Reshaping a minibinder against the zinc uptake regulation protein

A helical protein surface that mixes hydrophobic, polar and charged side chains poses a chemical problem: a binder must displace water from it while making up for the interactions that the water provided. The target here, the zinc uptake regulation protein of Gammaproteobacteria, presented such a surface to a 65-residue minibinder with two helices. None of these binders was made or tested, and all structures and binding effects were computed.

Target sequence: MTYHAQKDSVRNLSMTTQKVERVITHAKDRCMQSGARLTPKRETLLALLVTADKPLSPYELVDQYNATTDARMPANSAYRILDFLVGIDLVHKLRSVNKYIACSHITCDHDHAIPQFLICRECSRVNEIMVDEALIKALHNSVADAGYSLMNSHLEIDCLCDRCTK

Starting binder: PPNEGVPMSEPIYKVNRPQGLKVMRNLKRALRQSRSRRERRELRSLMREVREFLANIKRRERLAQ

This is the structural model for those sequences.
């Protein structure tokens, strides 16, 4: 029990660091393509979100940034950086909880599937799934039949994860 | 030398180092509480992995400064 939890934690260190490195490399390329710059502040906030295993609020991010860098980031600076990261699809805002999470598919080609977010009501764990285009099209059609146009936003779906359902 | 003025790349080391230190603290606690020789040997192996991870971060941090 204790050993297996420790082994997983060590394995996660290596995997998380490699993921952060891949994400930062991709993010720099995406910024260059859009004529923007991934500044050190933008880079650090993105790295904090990639490293987190749960969504973070802007205030939680500021706290972690300040603890990590010996700096004092104003909250409004954090909001501006988060808006930038959301605007280039590196970060998703979860409206139901007013928190932010790094996109789990940042290194994937910007492809046809739209990510959906599963939010566990018990433990607040979030998972991102990719949904088949046929299901997305059926949803669009149902929304259109009701007289609405589905915006290209991510759905946030309240769930119970299998750990919380036993 | 052409790259002496290159700015610090990524603050990756500042983000991942505290995680490594936390994992090391937990491993040290588990080692003190373990009563199995096999478990202690396995925990020490994990601690070596974390030491290498932290050493690598320290090397890269120095290169980035």
């Amino acid at each position: 029990m204790t050993y297996h939890a420790q082994k997983d934690s060590v394995r996660n260190l290596s995997m998380t660091t490699q993921k952060v490195e891949r994400v930062i490399t991709h993010a720099k390329d995406r910024c260059m393509q859009s004529g923007a710059r991934l500044t050190p502040k933008r880079e650090t906030l993105l790295a904090l979100l990639v490293t987190a295993d749960k969504p973070l609020s802007p205030y939680e991010l500021v706290d972690q940034y300040n603890a990590t860098t010996d700096a004092r980031m104003p909250a409004n600076s954090a909001y501006r950086i988060l808006d930038f990261l959301v605007g280039i699809d590196l970060v998703h805002k979860l409206r139901s909880v007013n928190k932010y999470i790094a996109c789990s598919h940042i290194t994937c080609d910007h492809d046809h599937a739209i990510p959906q977010f599963l939010i566990c009501r018990e433990c607040s764990r979030v998972n991102e799934i990719m949904v088949d285009e046929a299901l997305i099209k059926a949803l669009h059609n149902s929304v259109a039949d009701a007289g609405y146009s589905l915006m290209n936003s991510h759905l946030e779906i309240d769930c119970l994860c299998d750990r919380c359902t036993k | 030398p052409p790259n002496e003025g290159v700015p610090m790349s990524e603050p990756i080391y500042k983000v991942n180092r505290p995680q490594g230190l936390k994992v090391m603290r937990n491993l040290k606690r588990a080692l003190r509480q373990s009563r199995s020789r096999r478990e202690r040997r396995e925990l020490r192996s994990l601690m070596r992995e974390v030491r290498e991870f932290l050493a690598n971060i320290k090397r890269r941090e120095r290169l980035a400064q």

Each trial applied a pair of binder mutations to the best design so far, so its outcome belonged to the pair.

The first trial made Val15Glu/Glu42Asp. Val15 had rested against the target's Ala47, Leu48 and Thr51, and Glu42 against its Tyr3. The pair left the predicted hold far looser than that of the starting design. No reliable bound structure emerged, perhaps because a charged carboxylate was costly to bury in a largely nonpolar patch.

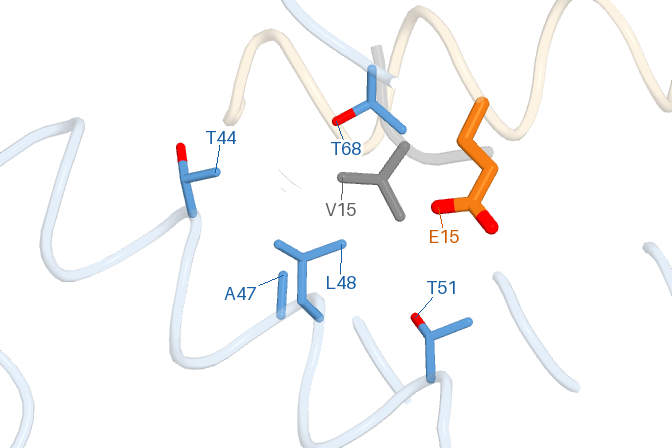
Val15Glu near target Ala47, Leu48 and Thr51, with the old side chain gray, the new one orange and target residues blue. The close-ups each come from a single predicted structure, whose polar contacts are dashed; the text counts only contacts that most of the models share.

Lys14Glu/Val23Thr changed a lysine that grazed target Thr68 and Thr69 and a valine that lay against target Ser9 and Leu13. Once it was made, the binder was predicted to grip far more loosely. Its placement became uncertain, and either the charge reversal or a hydroxyl beside leucine could have been responsible.

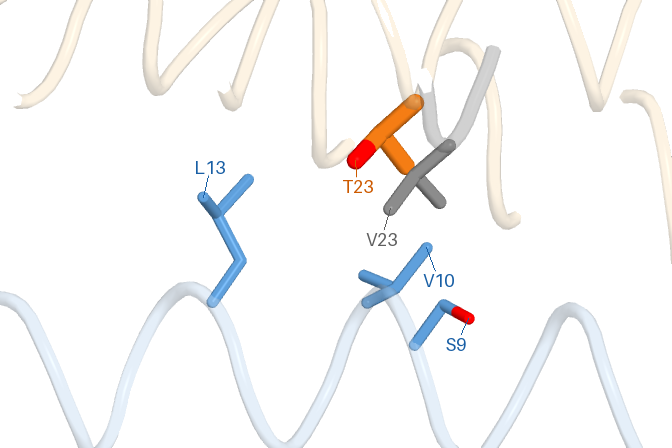
Val23Thr beside target Ser9, Val10 and Leu13.

In Ile12Glu/Glu49Met, the isoleucine had contacted target Val20 and Glu21, and the glutamate target Val10. The modelled grip loosened sharply, leaving no dependable complex. Glu12 plausibly gave up hydrophobic packing while bringing a like charge toward the target's Glu21.

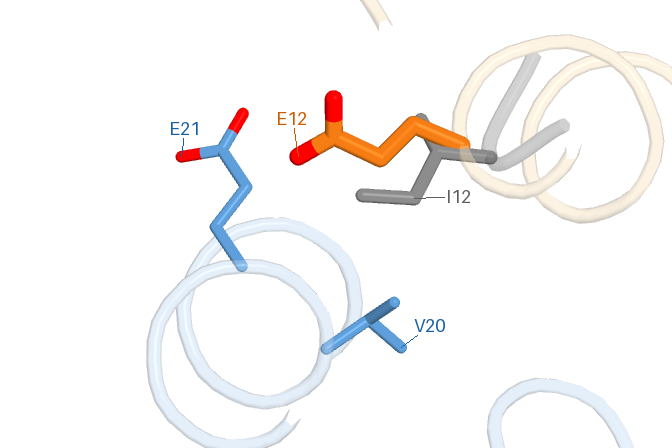
Ile12Glu beside target Val20 and Glu21.

Ile12Ala/Val15Tyr shrank the side chain on target Val20 and Glu21 and enlarged the one on target Ala47, Leu48 and Thr51. For this pair, predicted binding got much worse. The binder could not be placed with confidence; a cavity at position 12 and crowding at 15 were both possible causes.

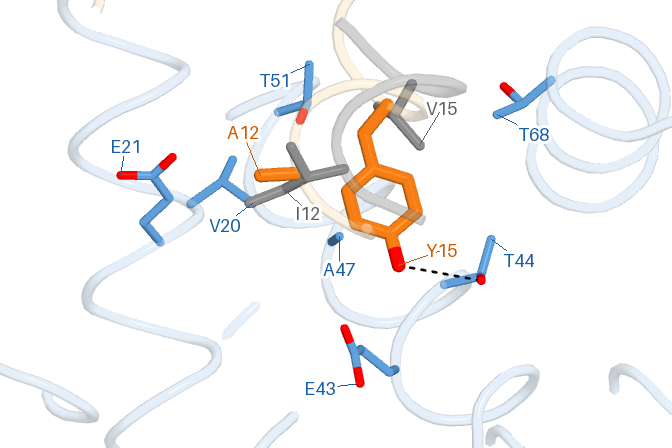
Ile12Ala/Val15Tyr with target Val20, Glu21, Ala47 and Thr51.

Glu42Phe/Val50Phe put aromatic rings where glutamate had met target Tyr3 and valine had met target Val10 and Leu13. In their presence, computed binding appeared greatly diminished. No trustworthy arrangement was found, and a ring may have been too bulky for the valine's space, despite being hydrophobic.

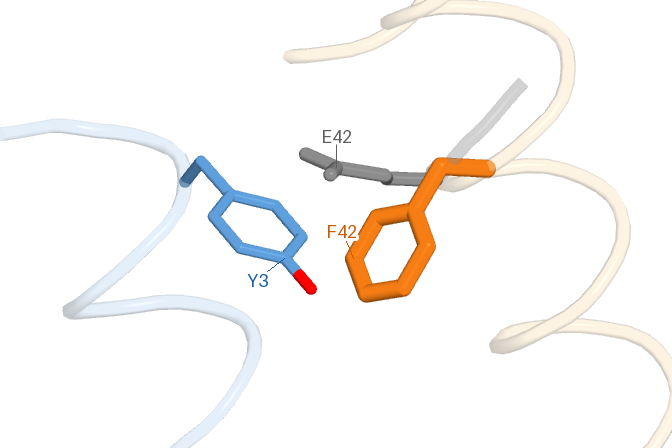
Glu42Phe near target Tyr3, with the variant overlaid on the earlier design's pose.

Val15Thr/Gln19Glu altered the valine on target Ala47, Leu48 and Thr51 and a glutamine that also touched Thr51. It left the predicted hold much weaker, with no settled binding mode. Threonine is close to valine in shape, which pointed to added polarity or charge as the likelier trouble.

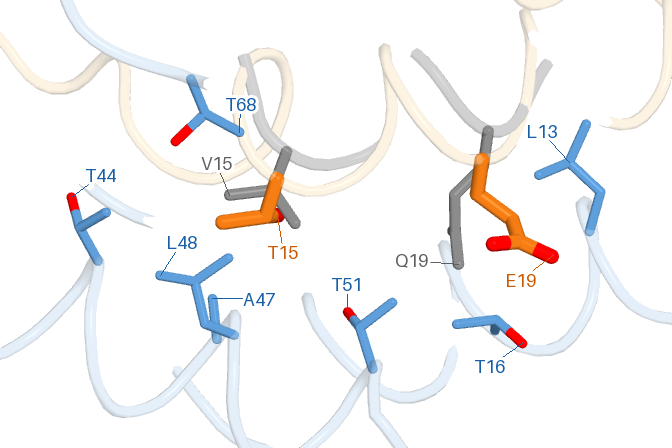
Val15Thr/Gln19Glu among target Leu13, Ala47, Leu48 and Thr51.

Glu10Asn/Glu49Ala removed two glutamates, the first without a lasting partner and the second lying on target Val10. With these mutations, the binder was expected to grip far more loosely. Its position was unresolved, and the earlier contacts explained little beyond a possible loss of packing at position 49.

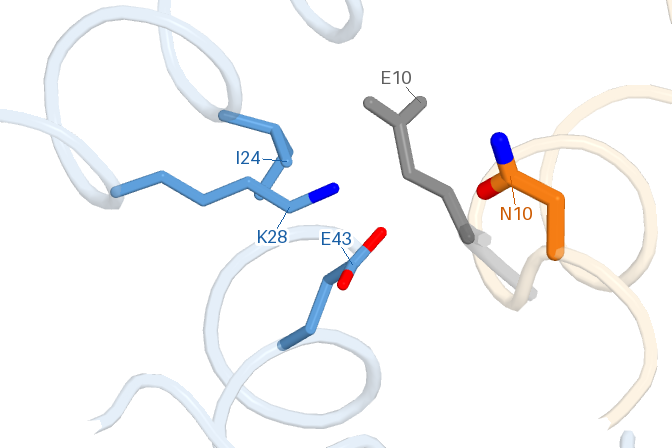
Glu10Asn with target Ile24, Lys28 and Glu43.

Lys14Leu/Pro18Ser, still on the starting design, replaced the lysine that brushed target Thr68 and Thr69 and a proline with no regular contact. The predicted grip tightened, making this the best design so far. Leu14 only skimmed target Thr68, while Ser18 settled against it. That contact may have helped, as may removing a proline, which lacks the backbone NH used in helical hydrogen bonds.

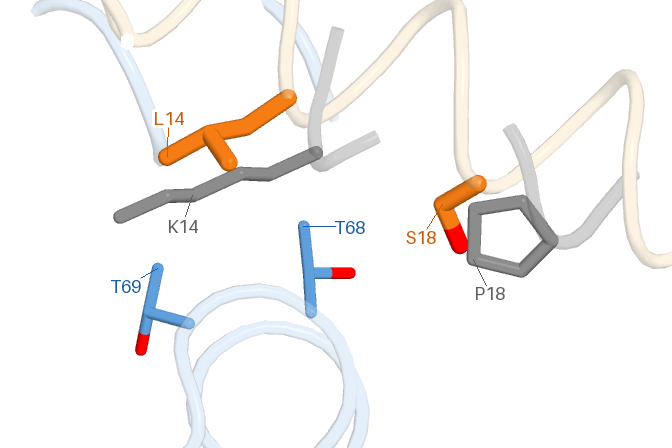
Lys14Leu/Pro18Ser beside target Thr68 and Thr69.

On this new background, Val15Ala/Asn16Gly trimmed the valine on target Ala47 and Leu48 and the asparagine on target Thr17. Here, modelled binding got far worse, and no credible complex remained. The smaller residues probably sacrificed packing, and glycine may also have destabilized the helix.

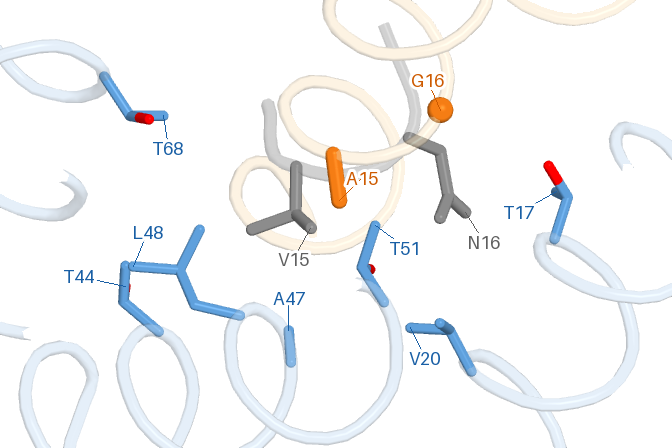
Val15Ala/Asn16Gly with target Thr17, Ala47 and Leu48.

Asn3Leu/Gln19Leu replaced a loop asparagine that had no consistent partner and the glutamine on target Thr51. With both leucines present, predicted binding appeared enhanced, and they were carried forward. Leu3 lightly touched target Gln18 and Glu21, and Leu19 kept the Thr51 contact. Leucine may have suited that threonine's methyl group better than a polar amide had.

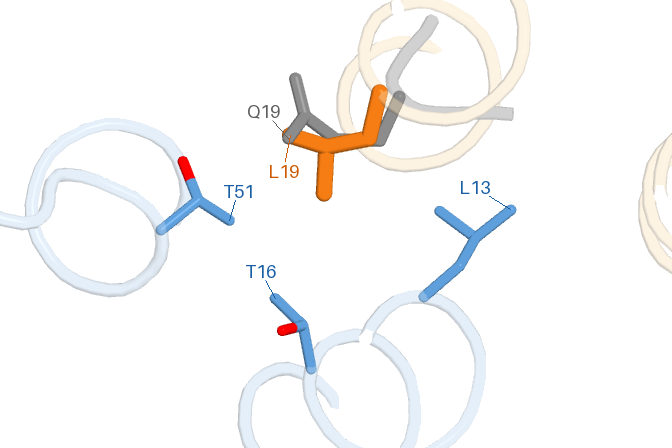
Gln19Leu among target Leu13, Thr16 and Thr51.

Asn16Asp/Ala30Met changed the asparagine on target Thr17 and an alanine just within reach of target Gln6. It left the computed hold far looser than in the best design so far. Asp16 stayed on Thr17, Met30 leaned on Gln6, and binder Ser18 gained a hydrogen bond to target Thr68. However, binder Ser9 lost its hydrogen bond to target Glu43, and binder Leu43 left target Gln6. Partly burying a charge at position 16 may have outweighed the gains.

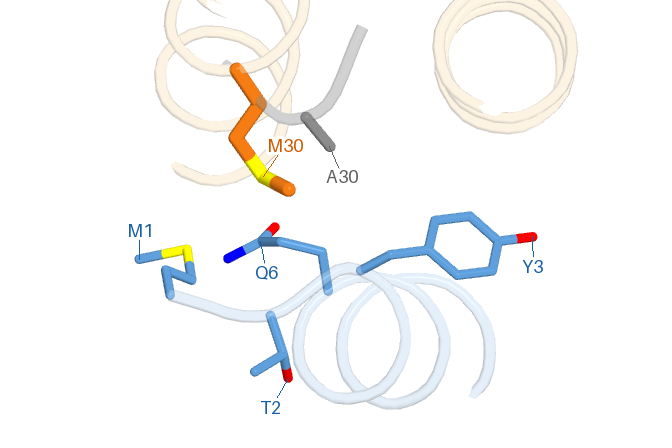
Ala30Met near target Tyr3 and Gln6.

Asn16Arg/Glu42Ile replaced the residues on target Thr17 and Tyr3, respectively. Once it was made, the binder was predicted to grip much more loosely. Both contacts survived, and Arg16 added a salt bridge to target Glu21, but binder Leu46 came away from Tyr3. The salt bridge perhaps failed to repay that loss and the cost of stripping water from arginine.

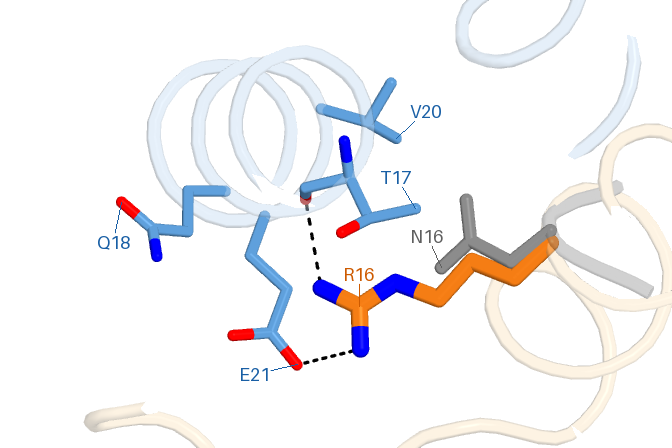
Asn16Arg with target Thr17, Val20 and Glu21.

Pro11Asn/Phe53Pro exchanged a proline nestled against target Pro40, Glu43 and Thr44 and a phenylalanine on target Leu13. The modelled grip loosened greatly. Asn11 hydrogen-bonded to Thr44 and touched target Thr69, while Pro53 stayed on Leu13. Binder Pro7 and Met8 gained contacts, but binder Ile12 lost target Val20 and Glu21. The first helix had probably shifted, and proline may have strained the second.

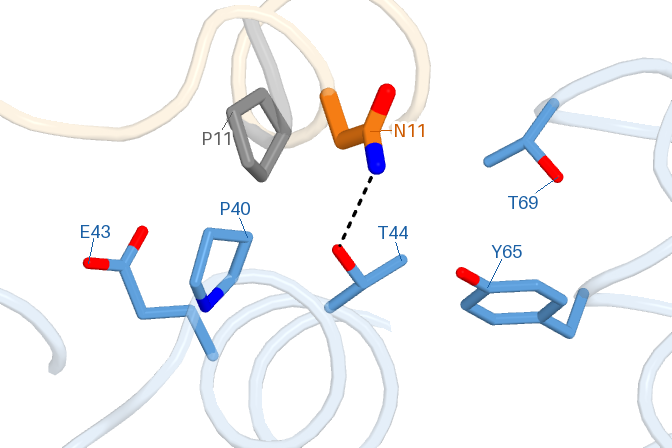
Pro11Asn among target Pro40, Glu43, Thr44 and Thr69.

Leu43Ser/Phe53Leu shortened the side chains on target Gln6 and Leu13. For this pair, predicted binding got worse. Ser43 hydrogen-bonded to Gln6, and Leu53 met target Leu13 and Ser14. Among other shifts, the target's Glu43 lost its hydrogen bond with binder Ser9 and came close to binder Glu10, so charge repulsion may have added to the cost of smaller side chains.

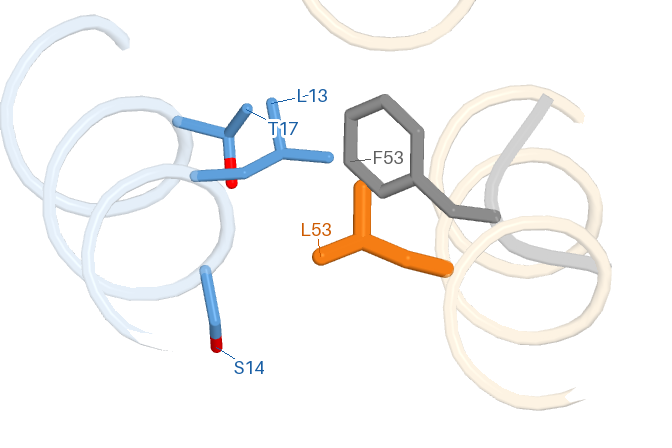
Phe53Leu beside target Leu13, Ser14 and Thr17.

Val23Tyr/Asn26His changed residues that by then made only glancing contact, the valine with target Ser9 and Val10 and the asparagine with target Gln6. In its presence, computed binding appeared severely diminished. The bound geometry was uncertain, but a light contact need not have meant room for tyrosine.

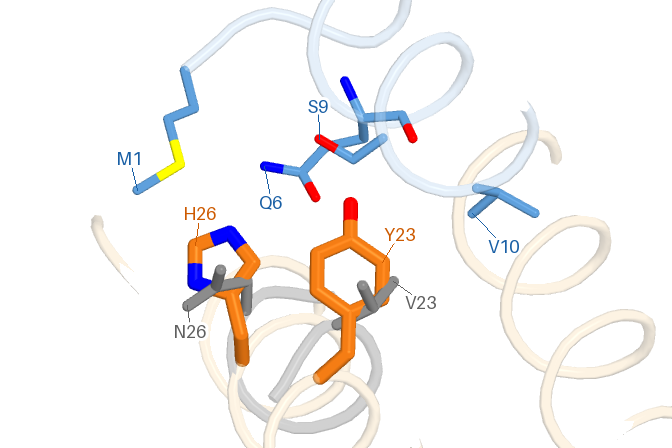
Val23Tyr/Asn26His near target Gln6, Ser9 and Val10, superimposed on the earlier design's pose.

Leu27Trp/Phe53Gln replaced the leucine on target Gln6 and the phenylalanine on target Leu13. It left the expected hold far looser, without a convincing docked structure. Tryptophan may have crowded the interface, while glutamine offered Leu13 less nonpolar surface.

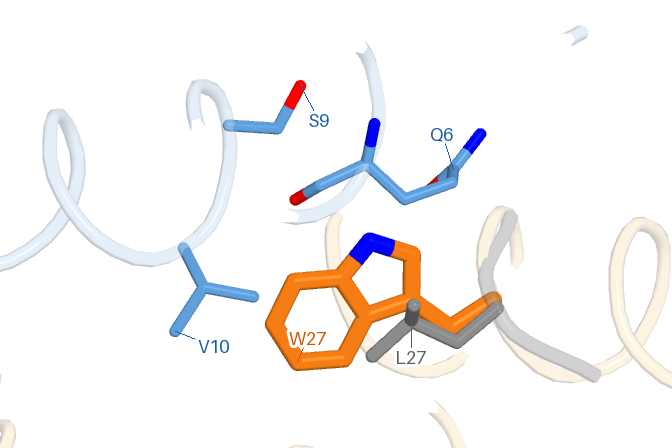
Leu27Trp near target Gln6, Ser9 and Val10, laid over the earlier design's pose.

Arg29Tyr/Arg60His removed one arginine with no persistent contact and another that formed a salt bridge with target Glu21. After these mutations, the binder was predicted to grip more loosely. Neither new residue engaged the target steadily, making the lost salt bridge the likeliest cause.

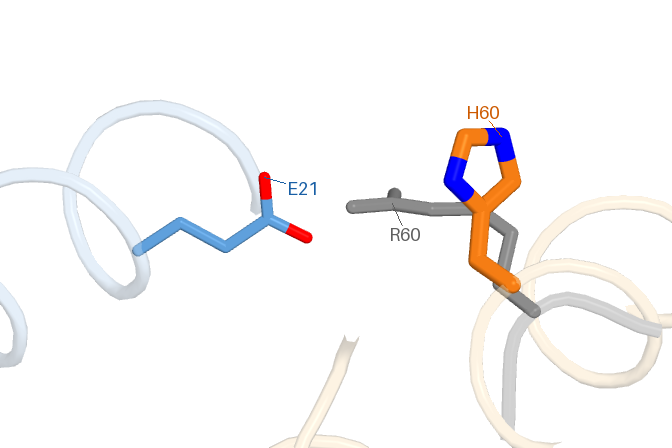
Arg60His near target Glu21.

Asn16Met/Asn56Met replaced the asparagine on target Thr17 and another without a stable partner. The predicted grip tightened, and both mutations were kept. Met16 lay across target Thr16 and Thr17, while Met56 remained unengaged. A flexible, uncharged side chain plausibly covered the threonines without the cost of burying aspartate or arginine, and methionine's greater preference for helices could have helped at either position.

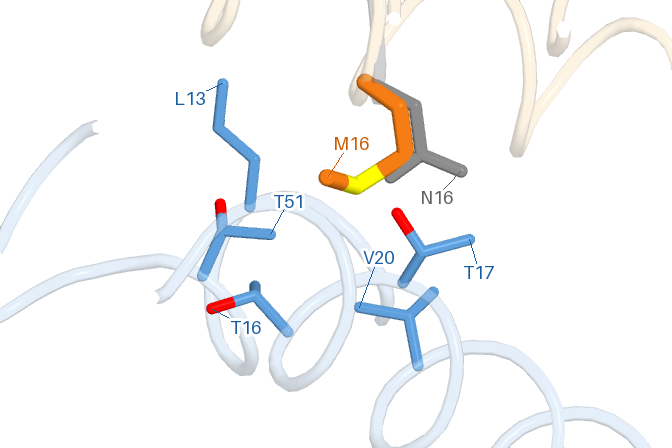
Asn16Met among target Leu13, Thr16, Thr17 and Val20.

The best design overall combined Asn3Leu/Lys14Leu/Asn16Met/Pro18Ser/Gln19Leu/Asn56Met. It had a confidently modelled interface and was predicted to bind far better than the starting design.

Final binder: PPLEGVPMSEPIYLVMRSLGLKVMRNLKRALRQSRSRRERRELRSLMREVREFLAMIKRRERLAQ

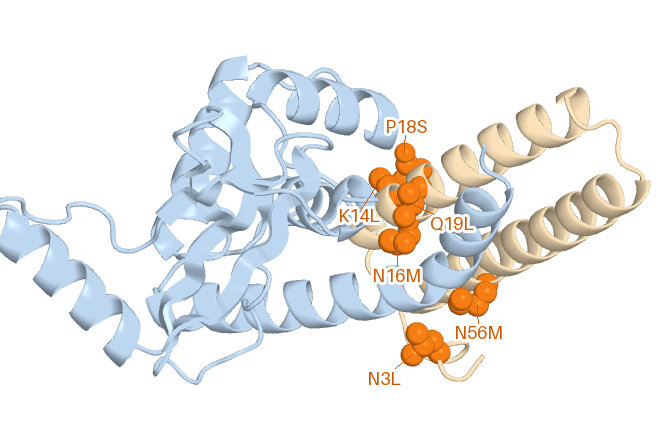
The final complex, with the target pale blue, the binder pale orange and side chains that differ from the start as orange spheres.

The predictions favored closely fitted nonpolar side chains along the binder's first helix. In the final model, Pro11 sat on target Pro40, Glu43 and Thr44, Ile12 on target Val20, Glu21 and Ile24, and Val15 on target Ala47 and Leu48. Met16 covered target Thr16 and Thr17, Leu19 now met target Leu13, and Val23 and Leu27 continued the strip toward target Gln6. From the second helix, Leu46, Val50 and Phe53 together covered target Tyr3, Val10 and Leu13.

Around that core, the favored design used serines at positions 9 and 18 against target Glu43 and Thr68, glutamates at 42 and 49 against target Tyr3 and Val10, and Arg60 paired with target Glu21. Although no mutation was tried alone, the predictions argued against charge at binder positions 12, 15, 16 and 19, large rings at 15, 23, 27 and 50, and smaller side chains at 12, 15 and 53. They favored preserving the existing fit and extending it with uncharged side chains suited to a helix.